# Mutating a nanobody against a DUF952 domain-containing protein

Our target was a DUF952 domain-containing protein from Alphaproteobacteria.

Target sequence: MKVHCNVVYRVFKKEEFEEFKNKELFSGNTLDKESGFIHLSTKKQIFGTITKYYLEEKDLKVVKFNTSDLKHKLKWEKSRDEDFFPHFYGILRFDWITEIL

Starting nanobody, numbered sequentially along the chain: QVQLQESGGGLVQAGGSLRLSCAASGTGFTILYMGWYRQAPGKERELVASISDDGETDYADSVKGRFTISRDNAKNTVYLQMNSLKPEDTAVYYCAVAVRTREGGIKIYVYWGQGTQVTVSS

The predicted pose of the binder on its target:
Amino acid sequence: MKVHCNVVYRVFKKEEFEEFKNKELFSGNTLDKESGFIHLSTKKQIFGTITKYYLEEKDLKVVKFNTSDLKHKLKWEKSRDEDFFPHFYGILRFDWITEIL
Amino acid sequence: QVQLQESGGGLVQAGGSLRLSCAASGTGFTILYMGWYRQAPGKERELVASISDDGETDYADSVKGRFTISRDNAKNTVYLQMNSLKPEDTAVYYCAVAVRTREGGIKIYVYWGQGTQVTVSS
């Protein structure tokens, strides 16, 4: 089954975002590295991601990427809830950010 | 600061309907998402439904076809219409909103309501 989305999003803690900005590359946080890919979200999945994983955080950055920049390293894979989630098998570049929400 | 006022919970027989409301008040923010969580005794809290500022919805599989989320952006209010209620829908339902503020830079916060009890009797 193929999911059609032109954009995907990533939720960052403030410190993660500042490091991404400074280094211009992001290879993933601890969970991403344990999974072997960077976890991303569709727009409708952002709320669940924030409320499930970032409950106590008060200074989040949510950024937007075009899927065209991620190309074939972007995979849509089922999770426990049977929804497809975007997983990126690579390193994100800061200059791929198109919008900060 | 955002304040949330929930209403609409109660006791209903299986097969019945309830409508939850949650109004967000305050200034200095844009509401990006509004949604509902629920927590039944002895269970983890679960996302029931959410709706974005442009109307895109997401639902837990267990409520698809029975529950409908909607929002009135002019009133900053989210609604959850719950039809064909089952005893397993019994839980405390929490309103949650994700807001953007520009005070001190662009930031996203989540605010939670105090919860409203829904009890579905068999």
């Amino acid at each position: 089954m193929k999911v059609h989305c032109n954009v995907v999003y990533r939720v960052f803690k403030k410190e993660e975002f500042e490091e991404f900005k400074n280094k211009e590359l992001f290879s993933g946080n601890t969970l991403d590295k344990e999974s072997g890919f960077i976890h991303l979200s569709t727009k409708k999945q952002i709320f669940g991601t924030i409320t499930k994983y970032y409950l106590e955080e008060k200074d989040l950055k949510v950024v937007k990427f075009n899927t065209s920049d991620l190309k074939h390293k972007l995979k849509w894979e089922k999770s426990r809830d049977e929804d497809f989630f975007p997983h990126f098998y690579g390193i994100l570049r800061f200059d791929w950010i198109t919008e900060i929400l | 600061q955002v304040q949330l006022q929930e209403s609409g919970g109660g006791l209903v027989q299986a097969g019945g309907s309830l409508r939850l409301s949650c109004a967000a008040s305050g200034t200095g923010f844009t509401i990006l998402y509004m949604g509902w969580y629920r927590q039944a005794p002895g269970k983890e809290r679960e996302l029931v439904a959410s709706i974005s500022d442009d109307g895109e919805t997401d639902y837990a599989d267990s409520v698809k076809g029975r529950f409908t989320i909607s929002r009135d952006n002019a009133k900053n209010t989210v609604y959850l219409q719950m039809n064909s209620l089952k005893p397993e829908d019994t839980a405390v339902y929490y309103c949650a909103v994700a807001v953007r503020t520009r005070e001190g830079g662009i930031k996203i916060y989540v605010y939670w309501g105090q919860g409203t009890q829904v009890t579905v009797s068999s």

Every structure and binding outcome here was computed, and none was measured in an experiment.

## Arg100Met

Let's begin in the nanobody's CDR3, where Arg100 rested against Leu101, the last residue of the target chain. With methionine there, predicted binding was greatly reduced, and no reliable bound arrangement emerged. Methionine might seem a natural partner for leucine, so arginine probably offered something beyond nonpolar contact.

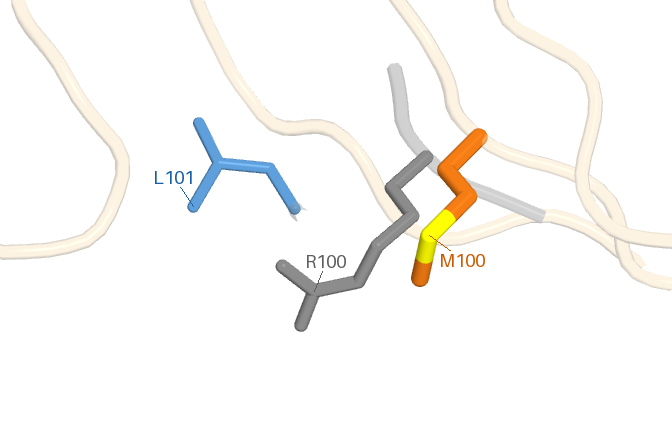
Arg100Met near target Leu101, with the old side chain gray, the new one orange and target residues blue. Here and below, any dashes link polar atoms that lie close in one sampled model; the discussion ignores those that don't recur across predictions.

## Arg100Val

Back on the starting design, the same arginine beside target Leu101 became a short, branched valine. This candidate was predicted to bind worse, and its placement was also uncertain. Perhaps the position needed a side chain with both reach and a polar tip.

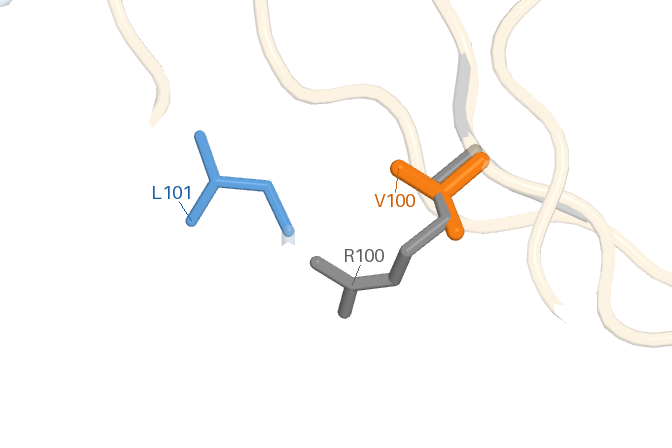
Arg100Val near target Leu101.

## Glu56Met

In CDR2, Glu56 lay against Lys44 on a target helix. Swapping it for methionine left predicted binding essentially unchanged. Methionine touched target Lys43 as well as Lys44, but the extra contact brought no clear benefit, and we kept the glutamate.

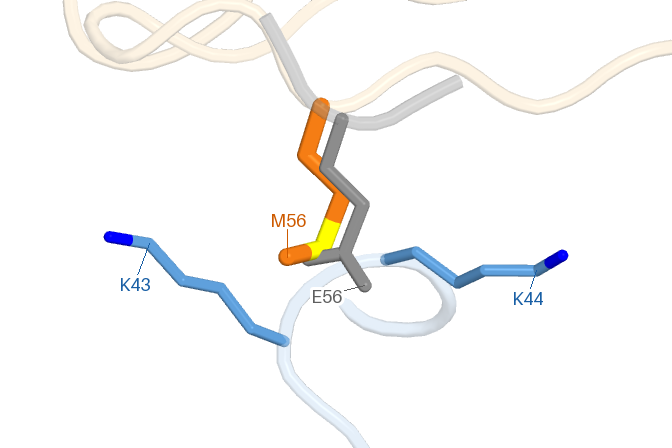
Glu56Met with target Lys43 and Lys44.

## Tyr109Arg

Next, arginine replaced Tyr109 of CDR3, which had leaned on target Lys58. Predicted binding improved, making this the best design so far. Arg109 formed a hydrogen bond to the backbone of Lys58 and a salt bridge with target Asp59. Its long, positively charged side chain probably suited this spot because it could pair with an acid in a way tyrosine could not.

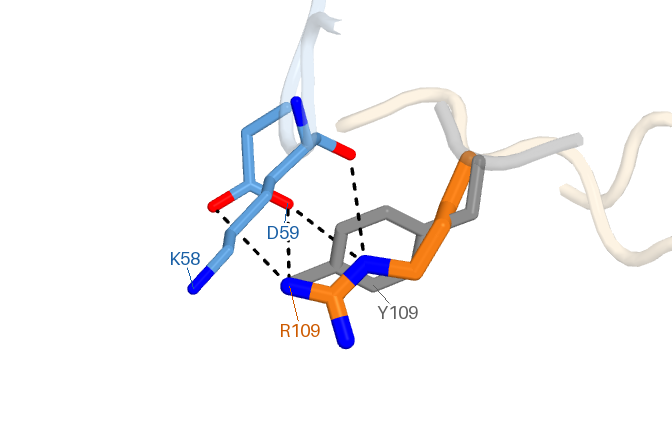
Tyr109Arg with target Lys58 and Asp59.

## Gly35Leu

With Arg109 carried forward, we come to Gly35 in CDR1, which only grazed Phe47 on the target helix. The leucine candidate was predicted to bind far worse and could not be placed with confidence. A light contact need not mean spare room: glycine may have been leaving space that the target's ring needed.

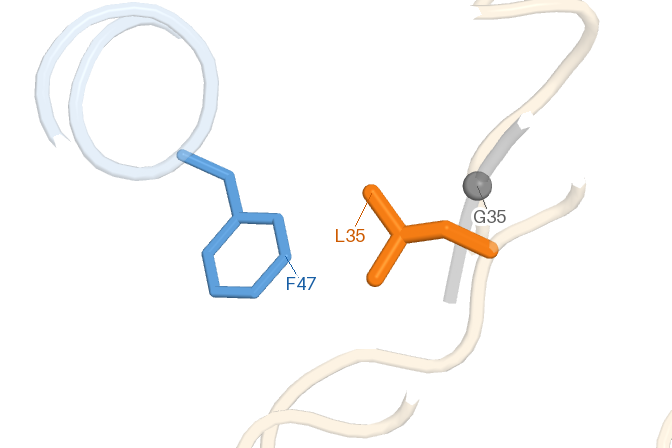
Gly35Leu near target Phe47.

## Ser50Arg

Ser50 in CDR2 also sat against target Phe47. When it became arginine, predicted binding dropped sharply, with no dependable model of the complex. A long, charged side chain was probably hard to accommodate beside that aromatic ring.

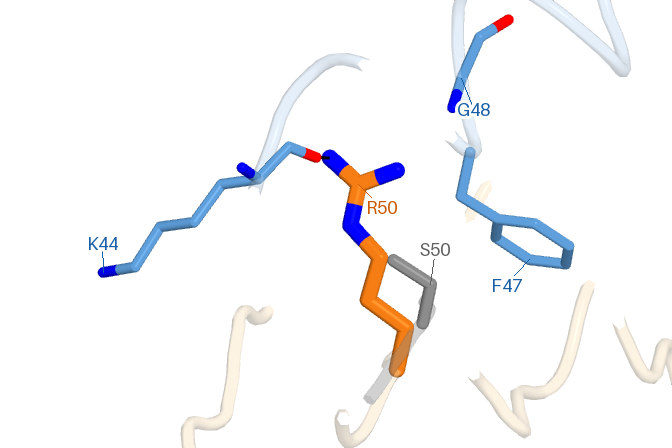
Ser50Arg near target Lys44, Phe47 and Gly48.

## Ser50Asp/Arg100Gln

This candidate combined two mutations, at the serine touching target Phe47 and the arginine touching target Leu101. It was predicted to bind worse than the best design so far.

Both new residues kept those contacts. Elsewhere, nanobody Thr57 gained a backbone hydrogen bond to target Lys44, while nanobody Leu47 lost touch with Phe47. Putting a charge beside the ring may have been costly, but we cannot separate that from the loss of Arg100.

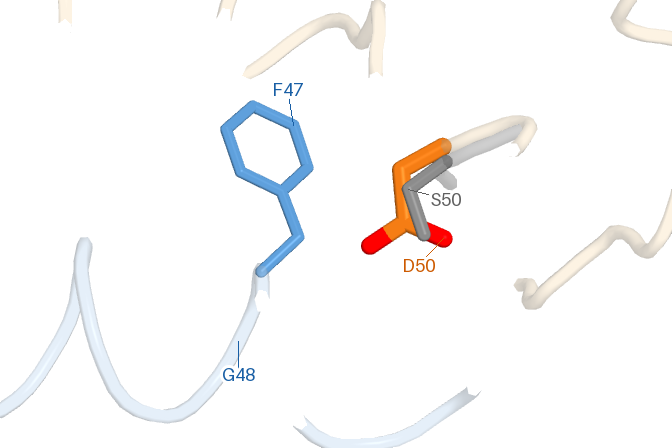
Ser50Asp, from the double mutation, with target Phe47 and Gly48.

## Ala98Tyr

Ala98 in CDR3 was another small residue against target Phe47. Tyrosine here greatly reduced predicted binding and left the binding mode unresolved. Aromatic rings can stack well, but there was probably too little space for this one.

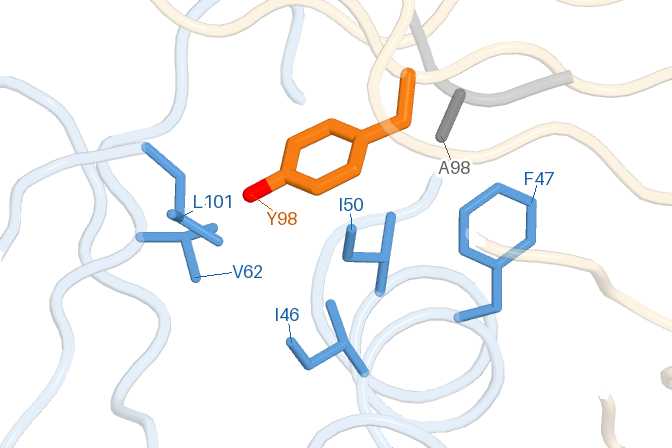
Ala98Tyr near target Ile46, Phe47, Ile50, Val62 and Leu101.

## Asp54Trp

Now consider Asp54 in CDR2, which formed a salt bridge with target Lys43. Changing it to tryptophan reduced predicted binding. The ring lay against Lys43, and contacts appeared between nanobody Arg109 and target Lys58 and between nanobody Val110 and target Ile50. These apparently did not repay the lost charge pairing.

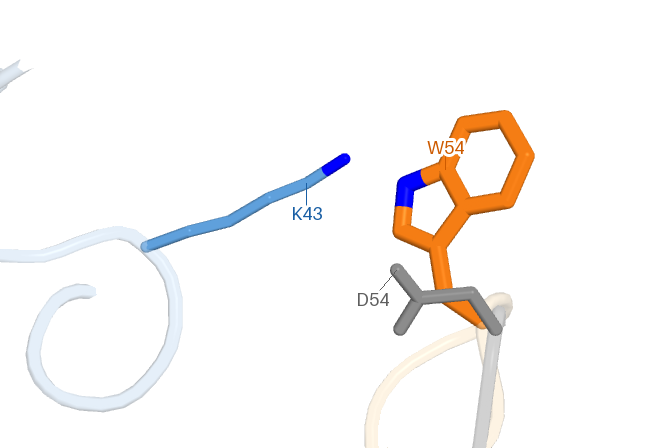
Asp54Trp with target Lys43.

## Ile108Lys

Ile108 in CDR3 met a target strand, bonding backbone to backbone with Leu60 while its side chain touched Val62. With lysine in its place, the nanobody was predicted to bind much worse, and no convincing complex was found. The likely problem was a charge pushed into a hydrophobic patch, which may also have disturbed the backbone pairing.

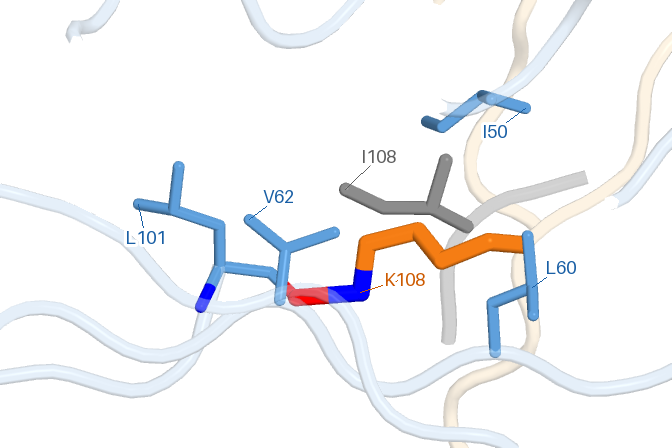
Ile108Lys near target Ile50, Leu60, Val62 and Leu101.

## Tyr33Glu

In CDR1, Tyr33 made a hydrogen bond to the backbone of target Lys43 and covered Ile46 and Phe47. Glutamate caused a large fall in predicted binding, leaving the nanobody without a well-defined position. An acid near a lysine might sound attractive, but it probably could not replace a ring on this hydrophobic face of the helix.

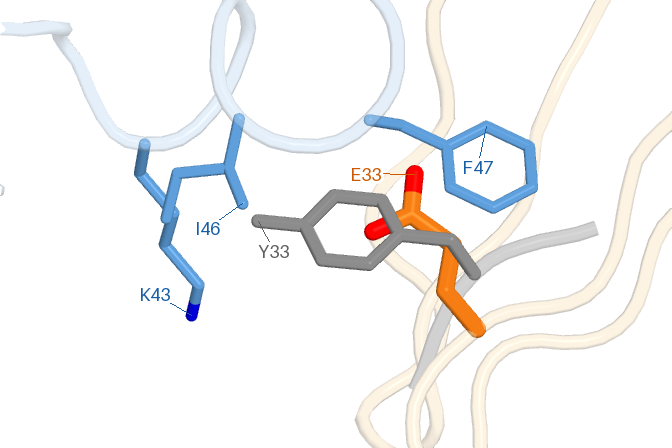
Tyr33Glu near target Lys43, Ile46 and Phe47.

## Ala98Pro

We return to Ala98, next to target Phe47, this time with proline. Predicted binding was greatly reduced, and the modelled placement was unreliable. Proline restricts the backbone and removes an amide hydrogen, so it may have distorted the base of CDR3. Taken with the tyrosine result, this suggested little tolerance for bulk or backbone change here.

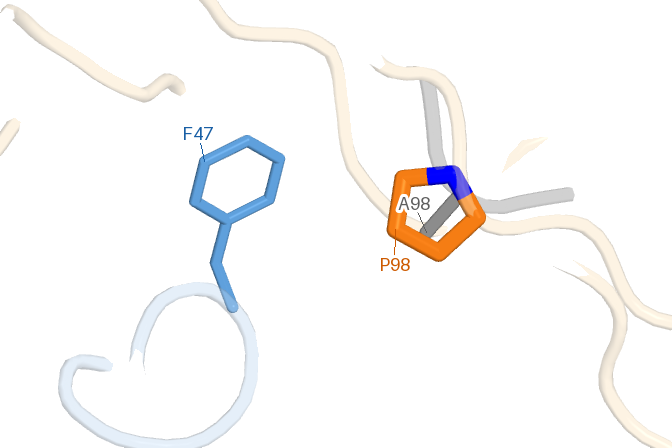
Ala98Pro near target Phe47.

## Tyr33Trp

Here Tyr33, with its hydrogen bond to the target's Lys43 backbone and its contacts with Ile46 and Phe47, became tryptophan. The candidate was predicted to bind better and became the best design so far, carrying Trp33 and Arg109.

Tryptophan preserved those interactions and also lay against Lys43. Unlike glutamate, it offered a broad aromatic surface along with a hydrogen bond donor, which probably let it cover the helix more fully.

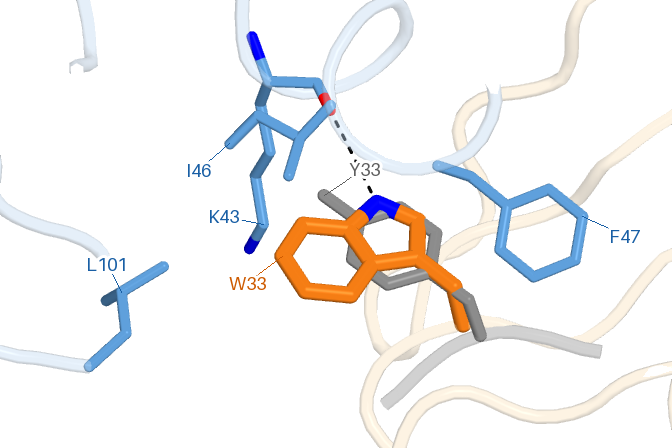
Tyr33Trp with target Lys43, Ile46, Phe47 and Leu101.

## Ala96Phe

At the start of CDR3, Ala96 touched target Phe47. Phenylalanine here reduced predicted binding by a wide margin, even though it reached target Phe47, Ile50 and Thr51.

Look at its neighbors in the nanobody. Tyr37 lost its hydrogen bond to target Thr51 and met Leu55, Arg45 bonded to the target's Lys52 backbone, and Ala98 left Phe47. Nanobody Asp58 also moved away from the like-charged target Asp83. The bulky ring may have forced the helix into a poorer overall fit.

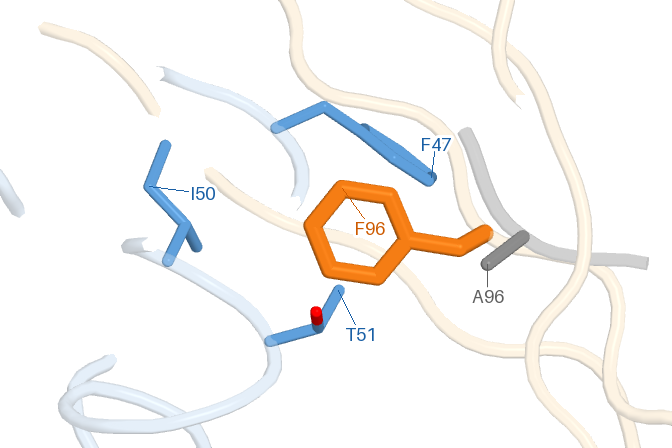
Ala96Phe with target Phe47, Ile50 and Thr51.

## Asp54Tyr

The nanobody's Asp54, still paired with target Lys43, was next changed to tyrosine. This candidate was predicted to bind worse. The tyrosine only brushed Lys43, so both aromatic replacements pointed to the salt bridge as the useful feature of this position.

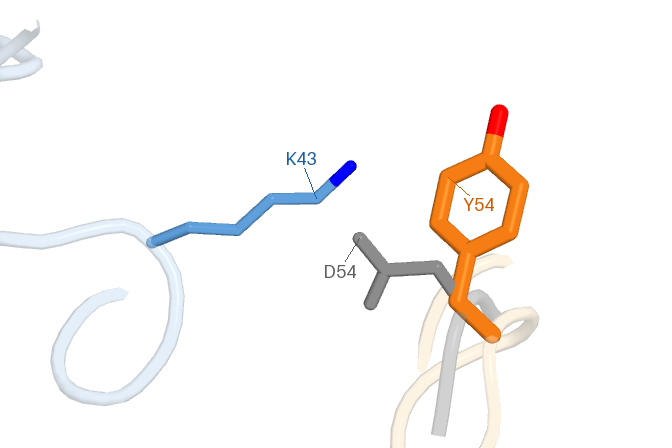
Asp54Tyr with target Lys43.

## Ala96Gly/Ile106Lys

Two CDR3 residues changed together: Ala96, against target Phe47, and Ile106, which had a backbone hydrogen bond to target Lys61. Predicted binding improved greatly, and both mutations joined Trp33 and Arg109 in the best design so far.

Gly96 made only faint contact with Phe47, while Lys106 kept the backbone bond and reached target Ile100. In the framework, Tyr37 traded its hydrogen bond to target Thr51 for contact with Leu55, Arg45 bonded to the target's Lys52 backbone, and Leu47 met target Gly48. Nanobody Ala98 lost contact with Phe47.

Glycine may have let the helix settle, and lysine may have helped secure the loop, but neither was tested alone. Several of the same shifts accompanied Ala96Phe, so they cannot by themselves explain the gain.

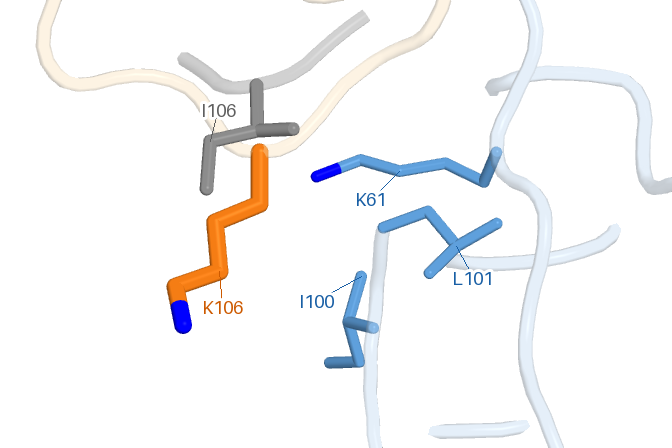
Ile106Lys, from the double mutation, with target Lys61, Ile100 and Leu101.

## Gly96Thr

The new Gly96, only just in reach of target Phe47, then became threonine. The result was predicted to bind far worse.

Threonine pressed against Phe47. The nanobody regained the Tyr37 hydrogen bond to target Thr51 and the Ala98 contact with Phe47, and its Asp58 met target Lys44. However, Trp33 lost both its hydrogen bond and its contact with target Lys43, and Tyr37 left Leu55. Even modest bulk here seemed to shift the helix, which supported keeping this position very small.

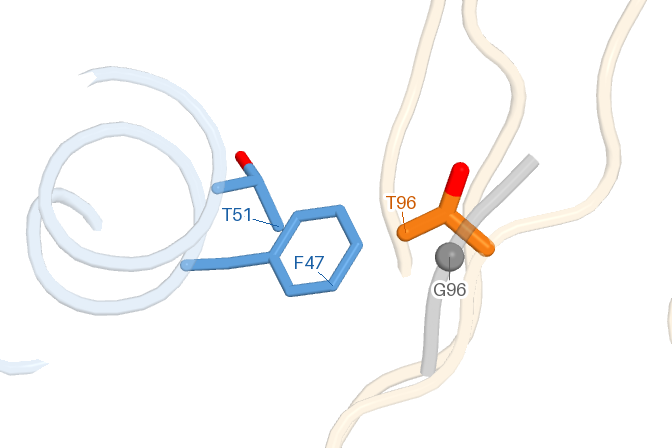
Gly96Thr with target Phe47 and Thr51.

## Val110Phe/Tyr111Lys

In CDR3, Val110 touched target Ile50 and paired backbone to backbone with Lys58, while Tyr111 rested on that same lysine. Mutating them together reduced predicted binding.

Phe110 contacted target Phe47, Ile50 and Thr51 but lacked the backbone bond. Lys111 found no lasting partner, and nanobody Asp58 gained contact with target Lys44. Losing the hold on Lys58 may have outweighed the added contacts, though we cannot assign the cost to either mutation.

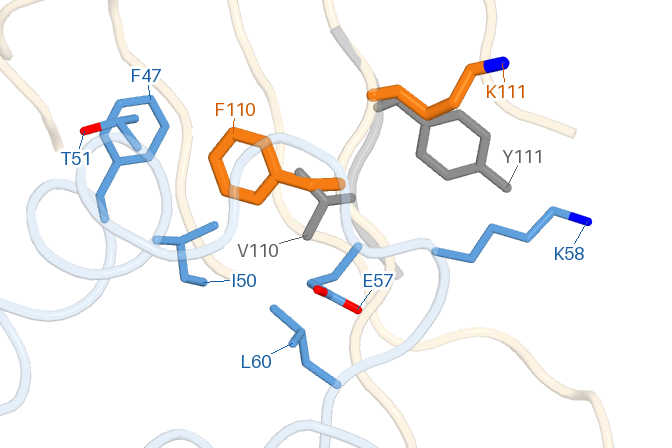
Val110Phe/Tyr111Lys with target Phe47, Ile50, Thr51, Glu57, Lys58 and Leu60.

## The resulting design

The best design overall was Tyr33Trp/Ala96Gly/Ile106Lys/Tyr109Arg. It was predicted to bind far better than the starting nanobody, and its interface was modelled with confidence.

Final sequence: QVQLQESGGGLVQAGGSLRLSCAASGTGFTILWMGWYRQAPGKERELVASISDDGETDYADSVKGRFTISRDNAKNTVYLQMNSLKPEDTAVYYCGVAVRTREGGKKIRVYWGQGTQVTVSS

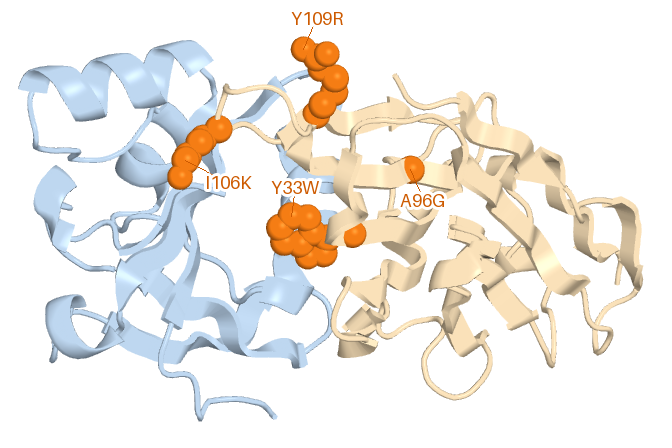
The final complex, with the target pale blue, the nanobody pale orange and side chains that differ from the start as orange spheres.

## What this target wants from a binder

So what did the predictions favor? Around Phe47 on the target helix, they favored room: glycine at nanobody positions 35 and 96, serine at 50 and alanine at 98. Framework residues Tyr37, Arg45, Leu47 and Trp112 covered the stretch from target Phe47 to Leu55. At the Lys43 end, the preference was for a large aromatic at nanobody position 33, ideally tryptophan, and an acid at 54, sharing that lysine with Asp53.

Along target residues 58 to 62, the predictions favored a CDR3 held by backbone hydrogen bonds, with hydrophobic Ile108 against Val62 and Arg109 pairing with Asp59. The favored design also kept Val110 and Tyr111 by target Lys58, Arg100 by target Leu101, and Lys106 by target Ile100, although that lysine's own contribution remained unknown.

They argued against crowding Phe47, placing proline at nanobody position 98, adding charge at 33 or 108, and trading a salt bridge or backbone bond for a larger ring.